# Mutating a nanobody against a DUF2384 domain-containing protein

The target is a DUF2384 domain-containing protein from Bacillota.

Target sequence: MNNEELKHKIHSMASSTLTEEIYISPVGLLMKIGVLSAKDYEDWRCGRVPYLEKVCKANLRKLSFIMKELRAYALENQLKPSWTAYNRWGVKGKKIPLRFSKSGDALIEKAYATHYVANTANNVR

Starting nanobody, numbered sequentially along its chain: QWQLVESGGGLVQAGGSLRLSCTASGFTGSTKTMGWYRQTAGNEREWVAFILPDGDPLYADSVEGRFTISRDNAKNTVYLQMNSLKPEDTAVYYCAAKRKRRGRPGRDLYWGQGTPVTVSS

Structure prediction before any mutation:
Amino acid sequence: MNNEELKHKIHSMASSTLTEEIYISPVGLLMKIGVLSAKDYEDWRCGRVPYLEKVCKANLRKLSFIMKELRAYALENQLKPSWTAYNRWGVKGKKIPLRFSKSGDALIEKAYATHYVANTANNVR
Amino acid sequence: QWQLVESGGGLVQAGGSLRLSCTASGFTGSTKTMGWYRQTAGNEREWVAFILPDGDPLYADSVEGRFTISRDNAKNTVYLQMNSLKPEDTAVYYCAAKRKRRGRPGRDLYWGQGTPVTVSS
Repeated sequence: MNNEELKHKIHSMASSTLTEEIYISPVGLLMKIGVLSAKDYEDWRCGRVPYLEKVCKANLRKLSFIMKELRAYALENQLKPSWTAYNRWGVKGKKIPLRFSKSGDALIEKAYATHYVANTANNVR
Repeated sequence: QWQLVESGGGLVQAGGSLRLSCTASGFTGSTKTMGWYRQTAGNEREWVAFILPDGDPLYADSVEGRFTISRDNAKNTVYLQMNSLKPEDTAVYYCAAKRKRRGRPGRDLYWGQGTPVTVSS
């Protein structure tokens, strides 16, 4: 799949997500486009995998492209960014943050955890 | 039918606090994304905060650090704790809940009646 085809798929899947939810998450998008399986997502959420990108079915260049195109979609559609922590499942008493990227770079980590929320409420029919 | 009932609005001085509540009734099935919008006269409703089905919160930049959203699933109630209030927070606050309608994107949100909040300088 070339970059133009991938761009169209990303925008289509982002649009489809907004028919089901009022937000888009990068992790949810990766699952919707087939880059991240439900099993690998669960393994990552449970701390069995050291970082999310390790189990993604795309190289780092393609993942960076996907993230860039999602941000572009969000900007074009006036979605509002909102960060939230992703914590390890199954740990009582304390919150253990999960790691997304191979590098651990703070900007990349923030990007993966940034949700894009539909801001308009006056979507009246 | 789903019904959302807000309470807790009022008049408060800048720097003060209010706690909004939204009780949902008529729900069948699983926990849904719920949250708050606000509206000033002559403007579109503005997103404030959501609480996701798994309990994770999302906030608009203008309220992050000052507002806290939480949920009590046993009471089907969502709360918005509003601290360090500013005159710019003056609005009617609406509770909203997301539901998918089968077969098409349609009206995606259920709305409460709104609870007015006034923050005086």

All structures and outcomes below are computational predictions, and none has been checked by experiment.

## Step 1: K98E/R107Y

Both mutations lie in the binder's CDR3 loop, where Lys98 rests against target Glu21 and Arg107 has no lasting partner. The variant ranks worse than the starting design, which remains the running best.

No reliable binding mode emerges. Glu98 might be repelled by the target's Glu21, although its effect cannot be separated from that of Tyr107.

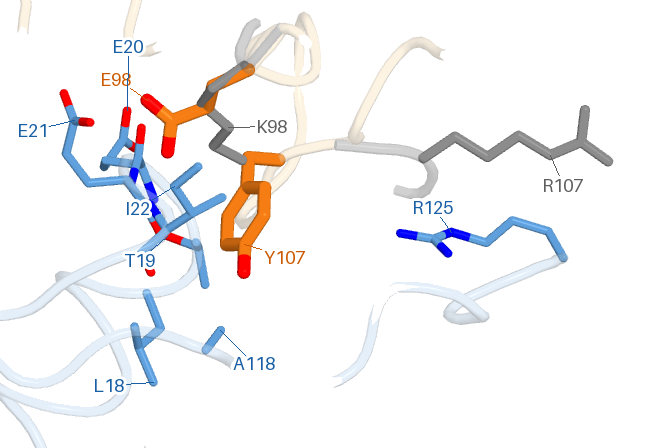
K98E/R107Y laid onto the earlier pose, with old side chains gray, new ones orange and target residues, including Glu20, Glu21 and Arg125, blue. Only one of the repeated predictions is pictured each time, with dashes for its possible hydrogen bonds; the discussion ignores those that don't recur across predictions.

## Step 2: T33A/L58M

Thr33 in CDR1 grazes target Glu21, Ile22 and Tyr23, while Leu58 in CDR2 sits against target Ser82, Thr84 and His115. Predicted affinity falls sharply.

The modelled complex is too uncertain to show new contacts. Flexible methionine may fill the site less snugly than leucine, but trimming Thr33 could also contribute.

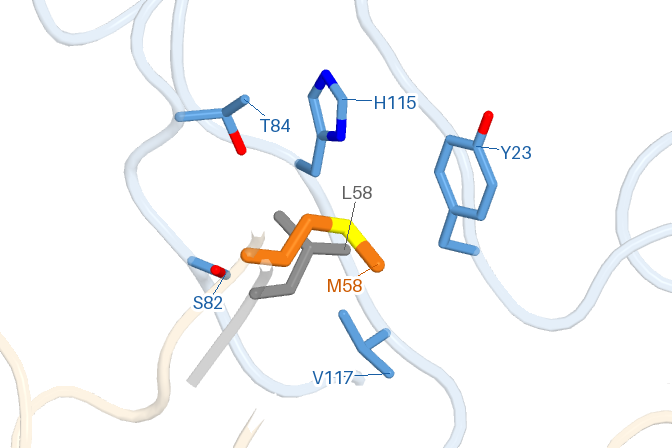
L58M beside target Ser82, Thr84 and His115.

## Step 3: L52Y/L58T

Two CDR2 leucines change: Leu52, which leans on target Tyr23, and Leu58, which covers target Ser82, Thr84 and His115. The pair is predicted to be severely damaging.

The binder can no longer be placed with confidence. Threonine offers less nonpolar surface than leucine and tyrosine needs more room, so either could spoil the fit.

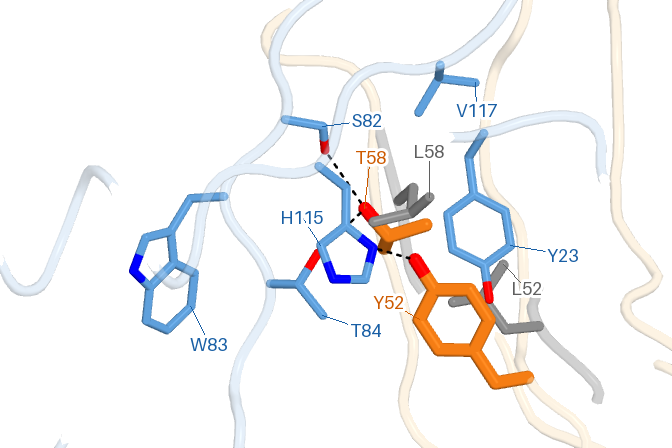
L52Y/L58T with target Tyr23, Ser82, Thr84 and His115.

## Step 4: R107S

Arg107 in CDR3, which makes no persistent contact with the target, becomes a small, neutral serine. The ranking hardly moves, and the mutation is not kept.

Ser107 only brushes target Val124. In this design, the arginine's length and charge appear to contribute little.

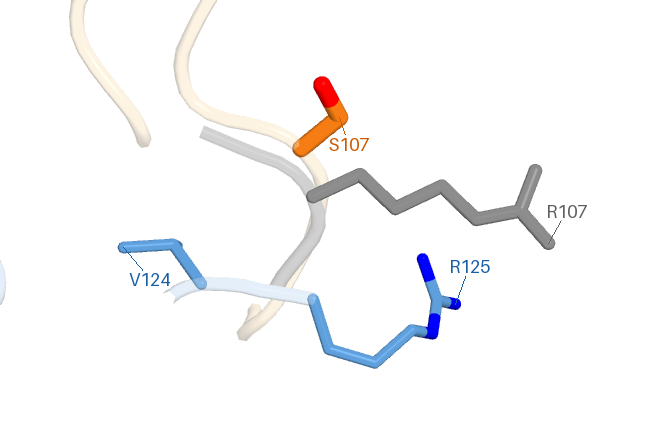
R107S near target Val124 and Arg125.

## Step 5: P105S

Pro105 in CDR3 lies at the edge of target Thr19. Serine here is predicted to be tolerated, without displacing the running best.

Ser105 lightly touches target Leu18 and Thr19, and framework Glu44 now meets target Ala121. The loop does not seem to depend on proline's rigidity at this position.

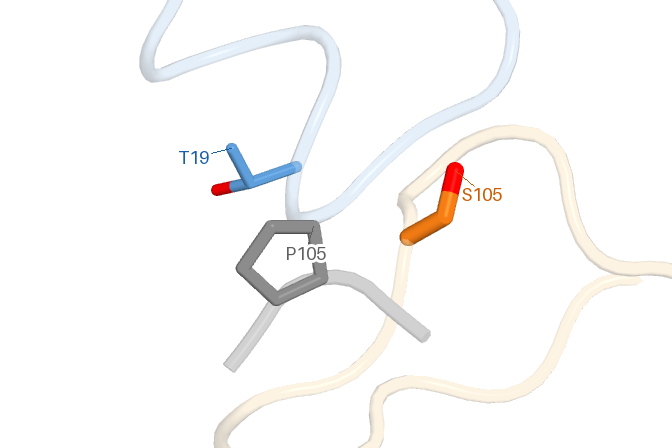
P105S next to target Thr19.

## Step 6: L58I/Y59F

In CDR2, Leu58 contacts target Ser82, Thr84 and His115, and Tyr59 hydrogen-bonds through its backbone to that same serine. Predicted affinity falls.

The variant has no dependable pose. Phenylalanine retains the backbone atoms needed for the bond, so suspicion rests on isoleucine's different branching, though the lost tyrosine hydroxyl cannot be excluded.

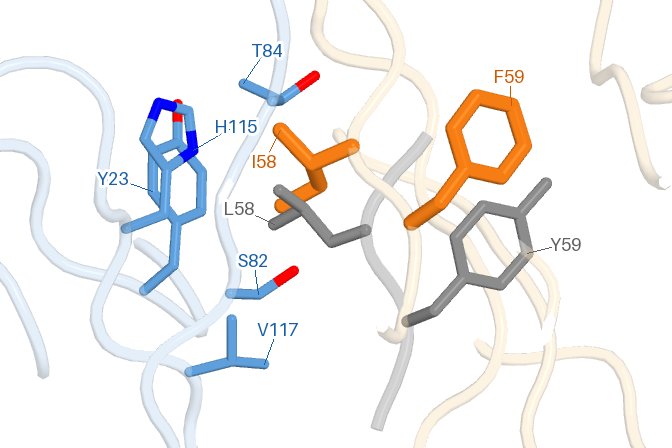
L58I/Y59F facing target Ser82, Thr84 and His115.

## Step 7: D56Y/K100N

Asp56 in CDR2 skims target Thr84 and Ala85, whereas Lys100 in CDR3 has no stable contact. This combination ranks far worse than the running best.

How it would sit on the target is unclear. A bulky ring may crowd the CDR2 turn, or losing a positive charge may weaken attraction to the target's acidic residues.

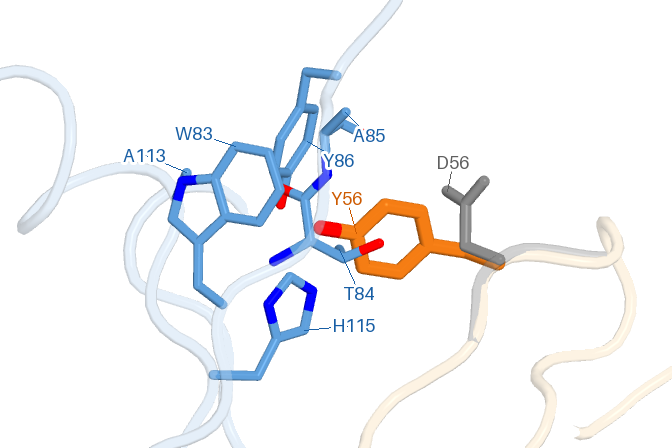
D56Y laid onto the earlier pose, near target Trp83, Thr84, Ala85 and Tyr86.

## Step 8: D56G

Asp56 now changes alone, losing the side chain that lies at the fringe of target Thr84 and Ala85. Predicted affinity rises steeply, and the D56G variant becomes the running best.

Gly56 itself scarcely reaches target Thr84. Nearby, however, binder Asp54 gains a salt bridge to target Arg45, while framework Trp47 loses contact with target Ser82. Glycine allows backbone angles that other residues resist, so it may relax the turn and help Asp54 reach its partner.

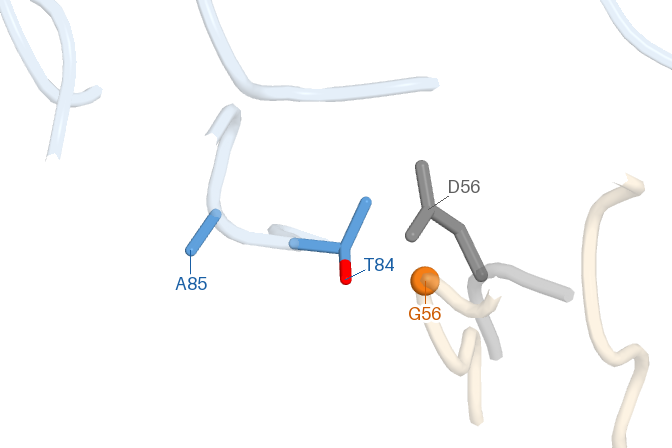
D56G beside target Thr84 and Ala85.

## Step 9: L58F/L109Y

Aromatic rings replace Leu58, seated on target Ser82, Thr84 and His115, and CDR3 Leu109, which here just reaches target Ala121 and Asn123. The result ranks far below the running best.

No trustworthy arrangement is predicted. Either ring could be too large for its site. Every replacement of Leu58 so far has fared poorly, but always alongside a second mutation.

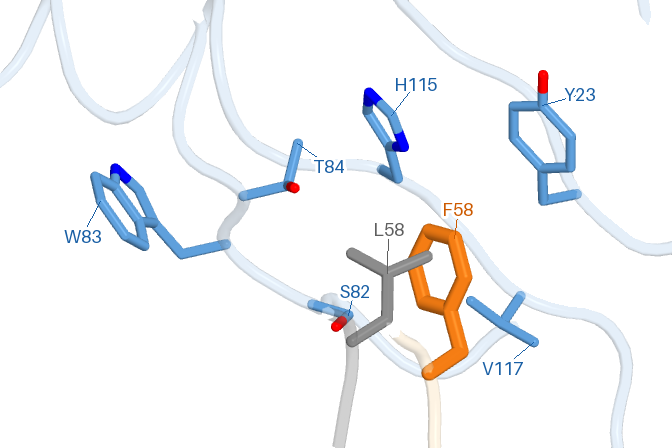
L58F among target Ser82, Thr84, His115 and Val117.

## Step 10: D108L

Asp108 in CDR3 makes a hydrogen bond from its backbone to target Asn123. Leucine is predicted to be advantageous, and D108L joins D56G in the running best.

Leu108 lies against target Glu20 and Ile22. Binder Arg101 gains a hydrogen bond to the backbone of target Thr19, and binder Arg107 settles against target Arg125 despite their like charges. The benefit plausibly comes from removing a negative charge near the target's Glu20 and Glu21, perhaps helped by nonpolar contact with Ile22.

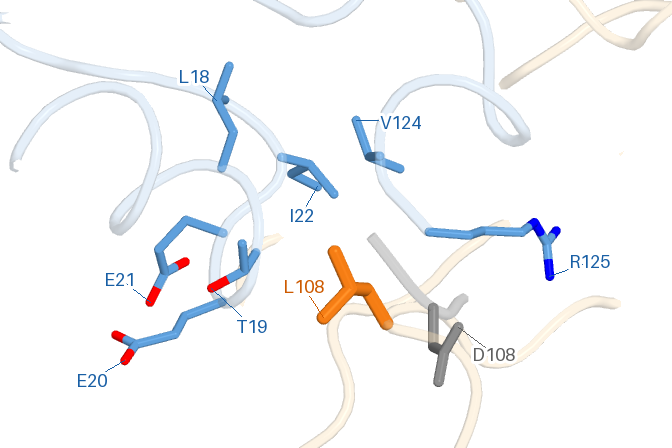
D108L with target Thr19, Glu20, Ile22 and Arg125.

## Step 11: L108Y

Tyrosine replaces the new Leu108, which contacts target Glu20 and Ile22. Predicted affinity falls, so leucine stays.

Tyr108 spreads over target Thr19, Glu21 and Ile22, and framework Tyr37 meets target Thr120. The contacts just gained by binder Arg101 and Arg107 disappear. The larger ring may push CDR3 into a less favorable shape, even though it touches more of the target.

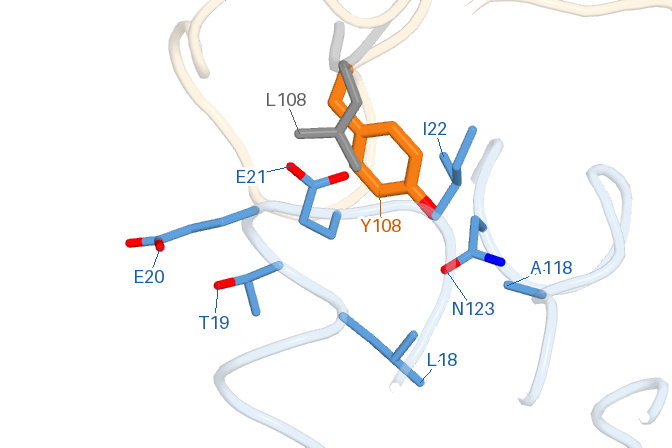
L108Y against target Thr19, Glu21 and Ile22.

## Step 12: F50M

Phe50 in CDR2 spans two hydrophobic target residues, Ile22 and Val117. With methionine the design ranks about the same, and the running best keeps phenylalanine.

Met50 reaches the same pair, suggesting that nonpolar bulk matters more than aromaticity. Binder Arg101 and Arg107 again lose their contacts with target Thr19 and Arg125, so these are probably dispensable.

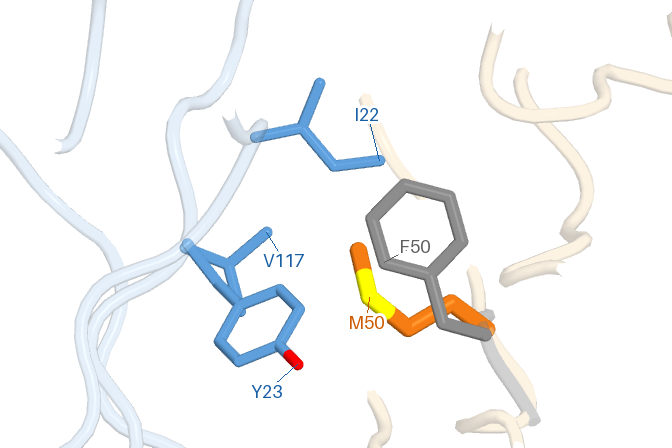
F50M facing target Ile22, Tyr23 and Val117.

## Step 13: R107I/L108E

In CDR3, Arg107 lies alongside target Arg125, and Leu108 rests on target Glu20 and Ile22. Changing both is predicted to be highly damaging.

Ile107 takes over contact with target Ile22, while Glu108 moves to target Val124. Binder Lys98 and Arg101 lose hydrogen bonds to the target backbone at Glu20 and Thr19, although binder Thr33 gains one to target Glu21. Returning a negative charge to position 108 may drive it away from this acidic loop, but Ile107 could share the blame.

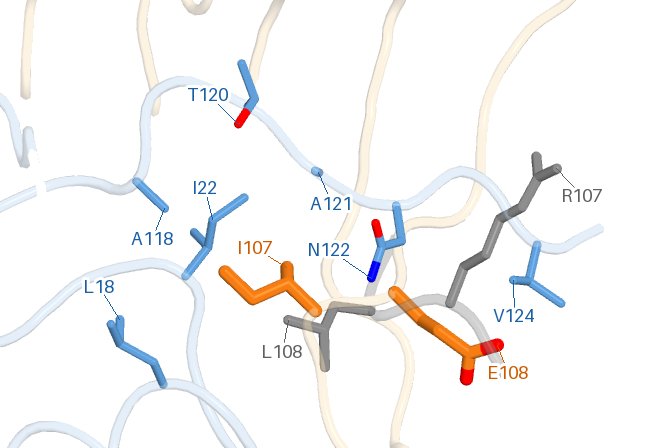
R107I/L108E with the old binder laid onto the new pose, near target Ile22, Asn122 and Val124.

## Step 14: P57R/L58Q

The backbone of Pro57 in CDR2 hydrogen-bonds to target Thr84, next to Leu58 on target Ser82, Thr84 and His115. A large fall in predicted affinity follows.

Arg57 loses that bond and only grazes target Trp83 and Thr84. Gln58 still touches target Ser82 and hydrogen-bonds to His115, but no longer covers Thr84. The contacts of binder Arg101 and Arg107 also go. A new polar bond apparently cannot compensate for a looser fit around target Thr84, whichever mutation causes it.

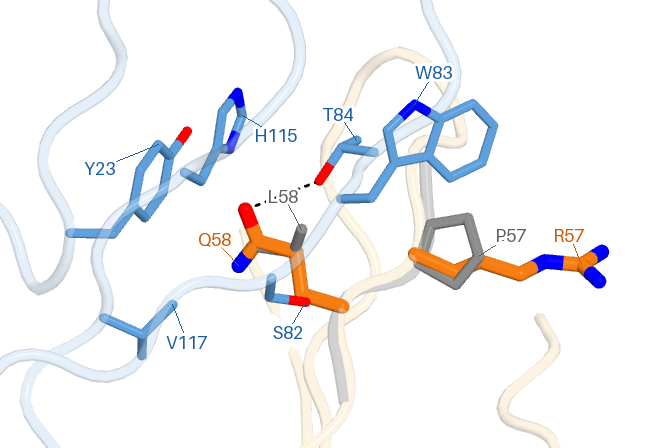
P57R/L58Q along target Ser82, Trp83, Thr84 and His115.

## Step 15: L109T

In the running best, Leu109 of CDR3 presses against target Ile22. The threonine variant ranks far worse.

Thr109 contacts target Val124 instead. Binder Lys98 and Arg101 lose their hydrogen bonds to the target backbone, while framework Tyr37 gains one at target Ala118. As the only mutation, L109T accounts for the drop, probably because a shorter, more polar side chain cannot hold CDR3 against the target's Ile22.

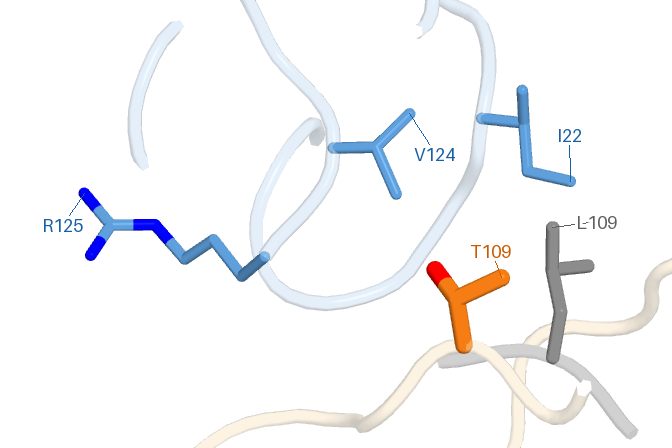
L109T with target Ile22, Val124 and Arg125.

## Step 16: P57Y/L108N

This step alters Pro57, whose backbone bonds to target Thr84, and Leu108, which touches target Glu20 and Ile22. Predicted affinity is essentially unchanged, and neither mutation is carried forward.

Tyr57 preserves the backbone bond, and Asn108 hydrogen-bonds to the backbone of target Glu21. Binder Thr33 and Glu44 gain contacts, while Trp47 and Arg101 lose some. Unless opposing effects cancel, position 57 does not need proline and position 108 accepts a neutral polar residue.

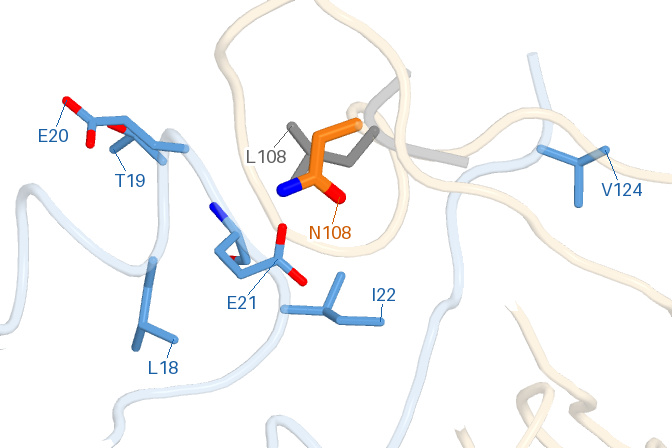
L108N beside target Glu20, Glu21 and Ile22.

## Step 17: G29V/K98I

Gly29 in CDR1 has no regular contact with the target. Lys98 in CDR3 rests on target Glu21 and hydrogen-bonds to the backbone of Glu20. The double mutant ranks better and becomes the running best.

Ile98 now meets target Ile22, and the binder shifts. Its Tyr37, Gly106 and Arg107 gain hydrogen bonds to the target backbone at Thr120, Thr19 and Leu18, respectively. Binder Arg101 releases target Thr19, and Arg107 leaves the like-charged target Arg125. Better hydrophobic packing is a likely cause. Val29 still has no steady partner, but an indirect contribution remains possible.

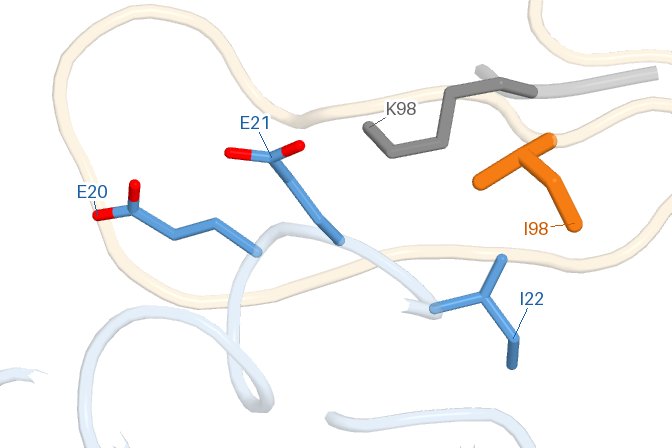
K98I near target Glu20, Glu21 and Ile22.

## Step 18: F50R

Arginine replaces Phe50, the CDR2 residue lying across target Ile22 and Val117. Predicted affinity falls drastically, and the running best stands.

No convincing complex is modelled. Since methionine is tolerated here in an earlier background, the likely problem is burying a charge against a nonpolar patch.

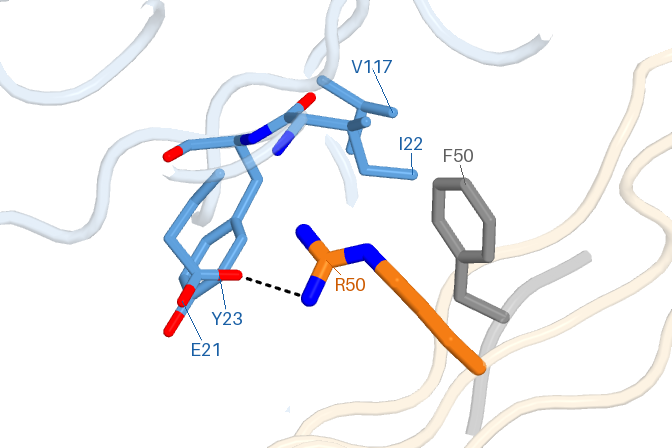
F50R facing target Ile22, Tyr23 and Val117.

## What the predictions favor

The best design overall carries G29V/D56G/K98I/D108L. It ranks far better than the start, and its interface is predicted with confidence.

Final sequence: QWQLVESGGGLVQAGGSLRLSCTASGFTVSTKTMGWYRQTAGNEREWVAFILPDGGPLYADSVEGRFTISRDNAKNTVYLQMNSLKPEDTAVYYCAAIRKRRGRPGRLLYWGQGTPVTVSS

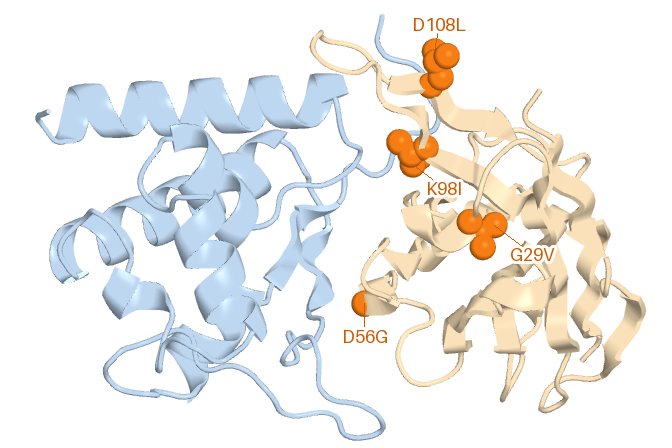
The whole final complex, with the target pale blue, the binder pale orange and side chains that differ from the start as orange spheres.

The predictions favor nonpolar side chains around target Ile22 and Val117. Binder position 50 takes phenylalanine or methionine, Ile98 adds contact with Ile22, and Leu52 covers the neighboring target Tyr23. Framework Tyr37, Trp47 and Trp111 extend the interface across the target's Val117 to Ala121 stretch.

Along target Ser82 to Thr84, binder positions 57 and 59 supply backbone hydrogen bonds. Leucine is favored between them at 58, although all its alternatives come from double mutants. Glycine is strongly preferred at 56, where it accompanies a salt bridge from binder Asp54 to target Arg45.

In CDR3, the predictions favor a neutral, medium-sized residue at 108 and leucine at 109. Their partners depend on the pose: in the final complex, Leu108 meets target Asn123 and Arg125, and Leu109 meets target Ala121 and bonds to Asn123. Binder Arg107, initially dispensable, now links the target loops containing Glu21 and Val124, though no mutation tests it in this pose.

The changes to avoid are arginine at 50, threonine at 109, and tyrosine or negative charge at 108, along with substitutions that loosen CDR2 from target Thr84.